The starting design is an antibody Fv set against a largely helical surface of a stress-response A/B barrel domain-containing protein from Umbelopsis. All structures and binding effects here are computed, and none is measured.

Target: MTVVHVVLVKFKAEVGEAMKQELCNKVVSLKDVIPGIIKASAGKNFSDRSKGFEWGWVFEHTSKKDLDDYAVHPAHQEFVKLLGNYRTDILAFDYEI

Starting design: VH: EVQLQESGPSLVKPSQTLSLTCSVTGDSKSLYYWSWIRKFPGNKLEYMGYIYYSGSTYYHPSLKSRISITRDTSKNQYYLQLNSVTTEDTATYYCASSDGDVWGAGTTVTVSS VL: DIVLTQSPATLSVTPGDSVSLSCRASQSVSWFLHWYQQKSHESPRLLIKYTSTRASGIPSRFSGSGSGTDFTLSINSVETEDFGMYFCQQVKSNSQTFGGGTKLEIK

Residues are numbered sequentially along each chain. Heavy Tyr32, Tyr52, Tyr53 and Asp99 meet the target between Asp69 and Pro74. Light Trp31, Phe32 and Lys92 cover the target's helix from Lys26 to Val33, with Trp31 also reaching Glu78 and Phe79, while light Tyr50 and Thr53 lie against Ala75 and Glu78. Each round mutates the best design so far, the incumbent.

What does heavy Y52N do in CDR-H2? It ranks better and becomes the incumbent. Tyr52 packed against and hydrogen-bonded to the target's loop residue His73, whereas asparagine makes no lasting contact. Heavy Tyr32 now packs on His73, so the smaller residue may let that ring settle in.

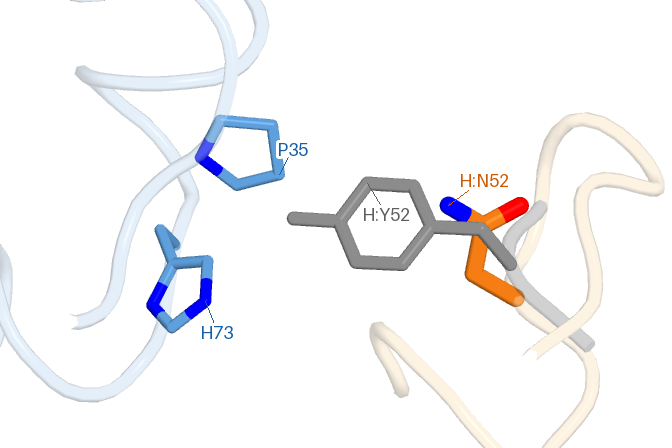
Heavy Y52N near Pro35 and His73, with the old side chain gray, the new one orange and target residues blue. Here and below, any dashes link polar atoms that lie close in one sampled model; the text goes by what most predictions agree on, which may be fewer bonds.

How do heavy Y32W and light S30G fare together? Predicted affinity decreases. In CDR-H1, tryptophan keeps the tyrosine's packing on the target's Val72, His73 and Pro74 and adds Pro35, while glycine loses the serine's faint touch on target Ser29. Either the bulkier ring or a floppier CDR-L1 could be responsible.

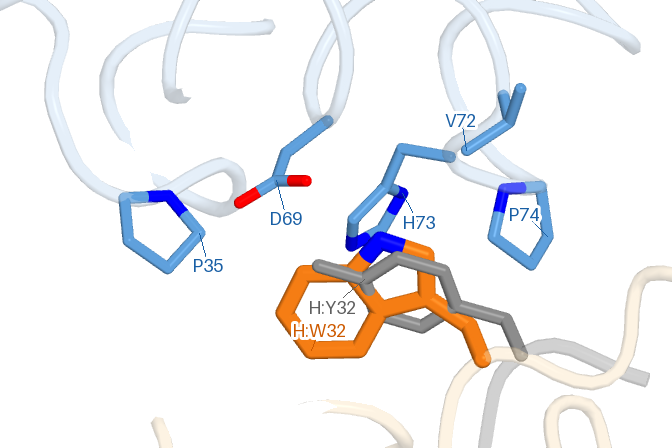
Heavy Y32W with target Pro35, Asp69, Val72, His73 and Pro74.

What about light Y50L, in CDR-L2? The design ranks far worse, with no reliable placement on the target. Tyr50 packed on the target's Ala75 and Glu78 and hydrogen-bonded to the Ala75 backbone. Leucine is hydrophobic but offers neither a flat ring nor a hydroxyl.

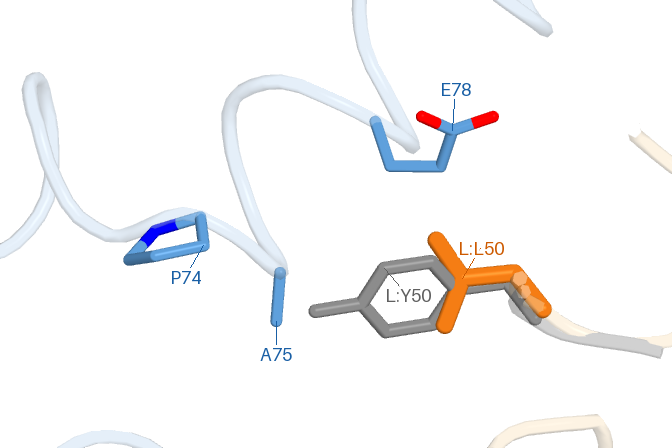
Light Y50L overlaid on the earlier pose, beside target Pro74, Ala75 and Glu78.

And light Y50K? Predicted affinity decreases sharply, and the binding mode is again uncertain. Lysine could in principle pair with the target's Glu78, but a flexible, charged chain seems a poor substitute for a ring lying against the helix.

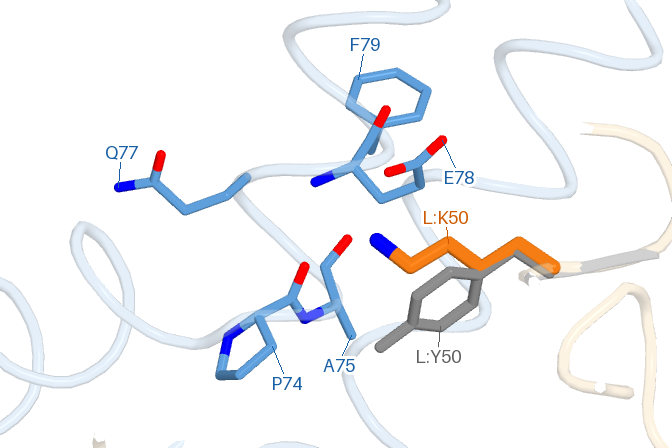
Light Y50K overlaid on the earlier pose, with target Pro74, Ala75, Gln77, Glu78 and Phe79.

What happens with heavy Y32E? It ranks worse. The tyrosine's packing on the target's Val72, His73 and Pro74 disappears, and glutamate finds no stable partner. Heavy Leu31 picks up target Val72 and heavy Ser54 hydrogen-bonds to target Lys65, but these apparently cannot make up for the ring.

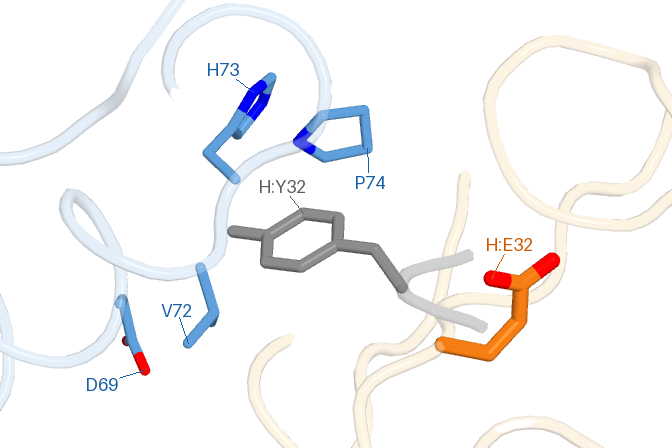
Heavy Y32E beside target Asp69, Val72, His73 and Pro74.

Where does light S30T with light Y50N lead? The pair ranks far worse and yields no dependable complex. Ser30 only grazed the target's Ser29, and threonine is a modest change. Suspicion falls on Asn50, which can hydrogen-bond but lacks tyrosine's reach and surface.

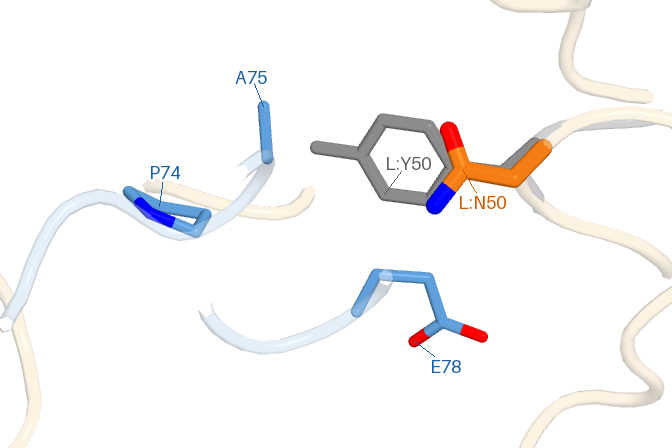
Light Y50N overlaid on the earlier pose, near target Pro74, Ala75 and Glu78.

What if light Y50N is paired with heavy S54A? There is another large decrease in predicted affinity, with no trustworthy pose. Heavy Ser54 merely brushed the target's Lys65, so the shared loss of Tyr50 against target Ala75 and Glu78 is the likelier cause.

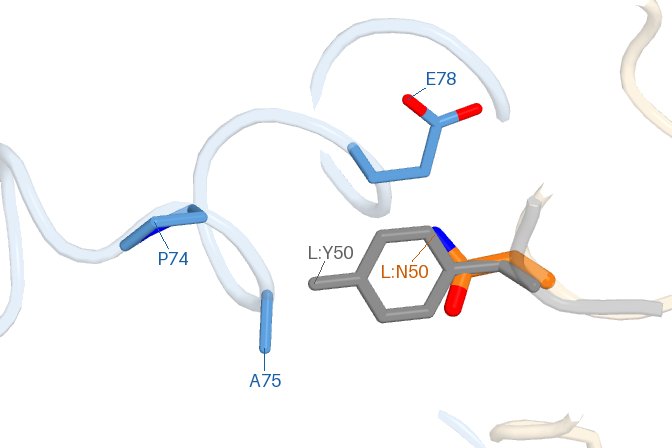
Target Pro74, Ala75 and Glu78 around light Y50N, superimposed on the earlier pose.

How does heavy Y53R combine with light Y50D? The variant ranks far worse and cannot be placed with confidence. Arginine replaces a tyrosine that hydrogen-bonded to the target's Asp69, while aspartate removes the Tyr50 ring and would put a negative charge near target Glu78. Their effects cannot be separated.

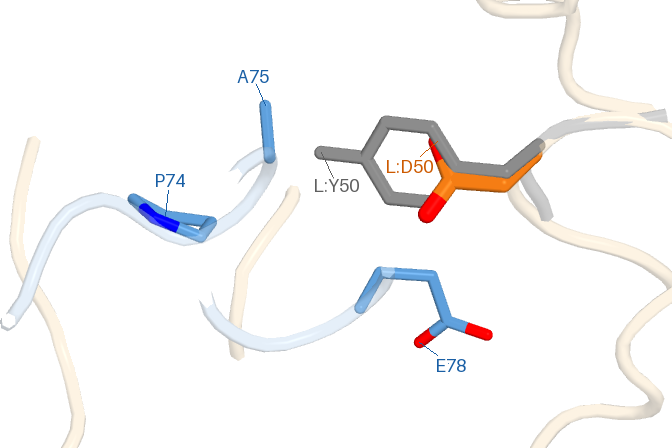
Light Y50D overlaid on the earlier pose, facing target Pro74, Ala75 and Glu78.

What comes of heavy Y32F with light Y50R? Predicted affinity decreases steeply, leaving the pose unresolved. Phenylalanine retains a ring for the target's Val72 to Pro74 patch, whereas arginine gives up the one against Ala75. Earlier rounds implicate light position 50, so this says little about Phe32 in the heavy chain.

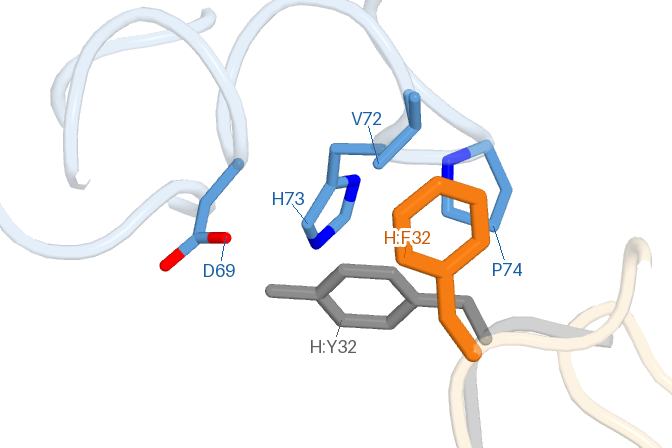
Heavy Y32F overlaid on the earlier pose, with target Asp69, Val72, His73 and Pro74.

What is the effect of heavy S54Y plus light S30F? Together they rank far worse, and no convincing pose emerges. The serines made only glancing contact with the target's Lys65 and Ser29, respectively. Large rings may crowd these edges, though either mutation could be to blame.

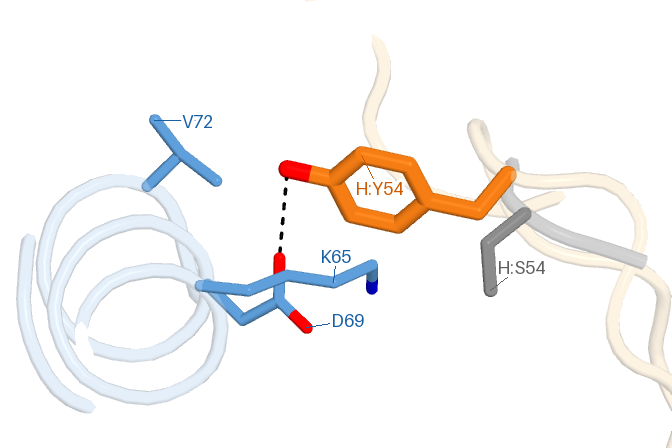
Heavy S54Y near target Lys65, Asp69 and Val72.

How does light K92E, in CDR-L3, play out? Predicted affinity decreases greatly, and the pose becomes unreliable. Lys92 packed against the target's Asp32, so the charge reversal would set one acid beside another. Repulsion is a plausible explanation.

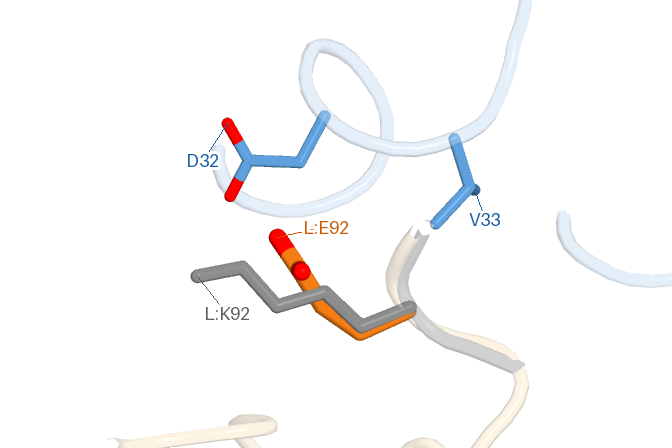
Light K92E overlaid on the earlier pose, next to target Asp32 and Val33.

What does heavy S54A do alone? The ranking is essentially unchanged, and the incumbent stays. Alanine skims the target's Lys65 just as serine did, so the hydroxyl seems dispensable. This also points to light Y50N as the cause when those two mutations were combined.

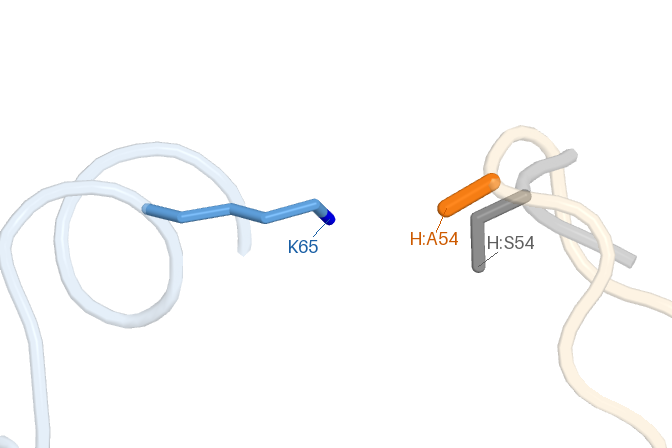
Heavy S54A beside target Lys65.

What about heavy N52R with light V91I? This design ranks better, and both mutations enter the incumbent. Arginine just reaches the target's Pro35, where asparagine had no steady partner, and isoleucine grazes target Val33 as valine did. Heavy Tyr32 gains packing and a hydrogen bond with target Asp69. That adjustment may explain the improvement, but neither mutation can be credited alone.

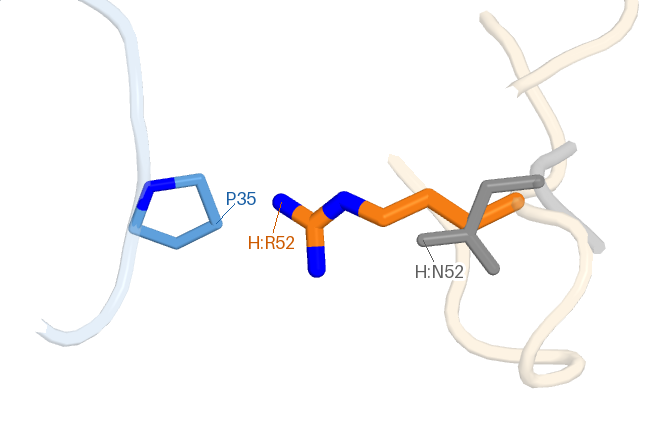
Heavy N52R near target Pro35.

How does heavy S54D fare? Predicted affinity increases, and it becomes the new incumbent. Ser54 had no persistent contact by this stage, while aspartate forms a salt bridge with the target's Lys65. A short acid appears to exploit a charge that serine and alanine left largely unused. This model also shows heavy Arg52 paired with target Asp69.

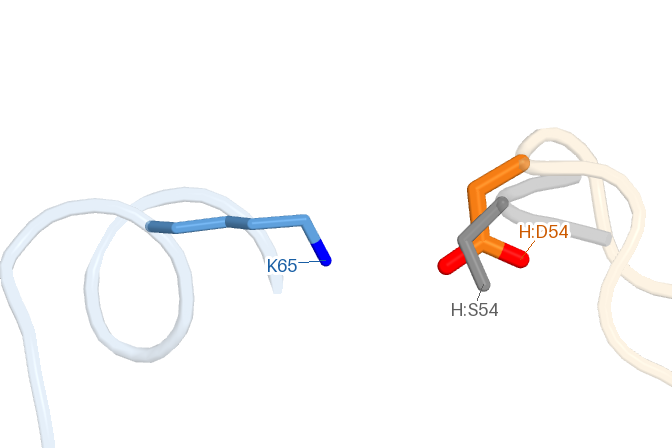
Heavy S54D with target Lys65.

What does heavy Y32L bring? It ranks far worse. Leucine still packs on the target's His73 and Pro74 but loses Val72, along with the packing and hydrogen bond at Asp69. Heavy Tyr53 gains a hydrogen bond to target Lys65, heavy Asp99 packs on Pro74, and light Lys49 no longer sits close to the like-charged target Lys81. Even so, tyrosine's span and hydroxyl seem to matter more.

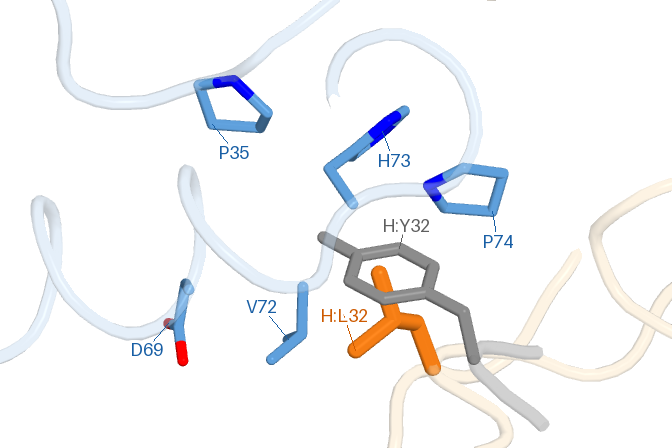
Heavy Y32L among target Pro35, Asp69, Val72, His73 and Pro74.

And light Y50T? A large decrease in predicted affinity follows, with no credible pose. Threonine has a hydroxyl, but its short side chain probably cannot both reach the target's Ala75 backbone and cover Glu78.

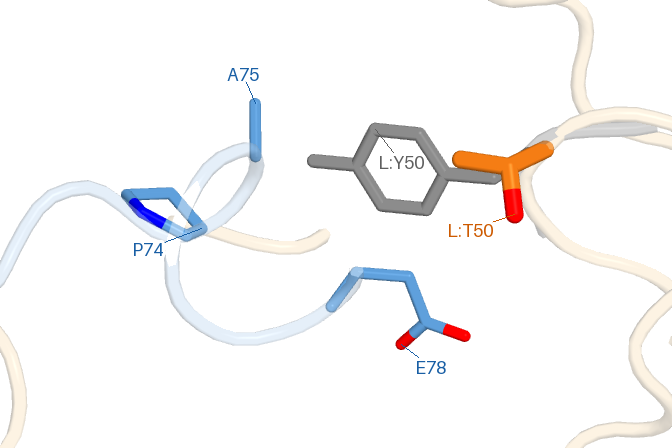
Light Y50T overlaid on the earlier pose, by target Pro74, Ala75 and Glu78.

What happens when heavy Y53T joins light K49L? The result ranks far worse. Threonine loses the tyrosine's hydrogen bond to the target's Asp69 and its packing on Val72, and heavy Tyr32 and Arg52 lose their polar links to Asp69 too. In the light framework, leucine removes a like charge near target Lys81 but sacrifices a salt bridge to Glu78. Losses on either chain could account for the drop.

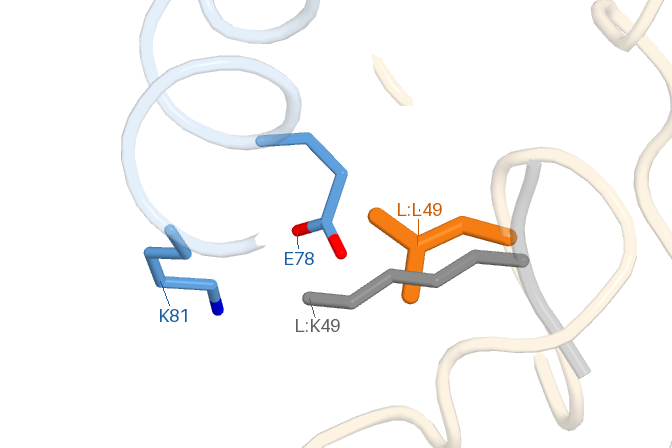
Light K49L beside target Glu78 and Lys81.

The best design overall carries heavy Y52R (by way of asparagine), heavy S54D and light V91I. It ranks far better than the start, and its interface is predicted with confidence.

Final design: VH: EVQLQESGPSLVKPSQTLSLTCSVTGDSKSLYYWSWIRKFPGNKLEYMGYIRYDGSTYYHPSLKSRISITRDTSKNQYYLQLNSVTTEDTATYYCASSDGDVWGAGTTVTVSS VL: DIVLTQSPATLSVTPGDSVSLSCRASQSVSWFLHWYQQKSHESPRLLIKYTSTRASGIPSRFSGSGSGTDFTLSINSVETEDFGMYFCQQIKSNSQTFGGGTKLEIK

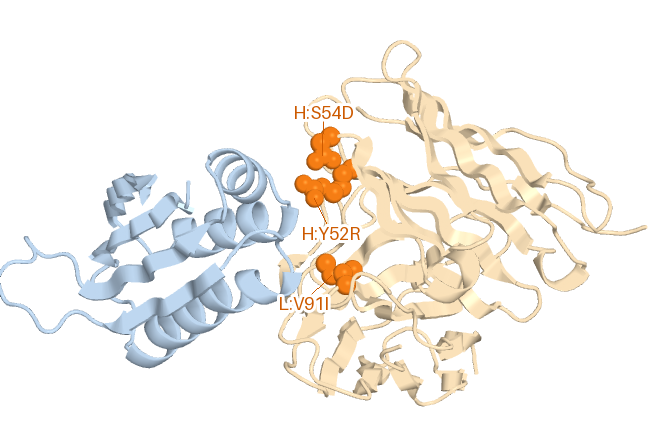
The final complex, with the target pale blue, the binder pale orange and side chains that differ from the start as orange spheres.

For this target, the predictions favor tyrosines that both pack and hydrogen-bond. Light Tyr50 belongs against the target's Ala75 and Glu78, since every variant replacing it ranks far worse. Heavy Tyr32 suits the stretch from Asp69 to Pro74 better than leucine or glutamate, with heavy Tyr53 alongside. Light Trp31 and Phe32 supply aromatic packing on the target's Lys26 to Val33 helix, and light Thr53 hydrogen-bonds to Glu78, though these positions were never varied.

Around that core, the models favor complementary charges: heavy Asp54 for the target's Lys65, and light Lys92 by its Asp32. Heavy Arg52 at Asp69 and light Lys49 at Glu78 fit the pattern, although neither was changed in isolation. The predictions argue against trading away those tyrosines, placing an acid opposite the target's Asp32, or adding bulky rings at heavy 54 and light 30 together.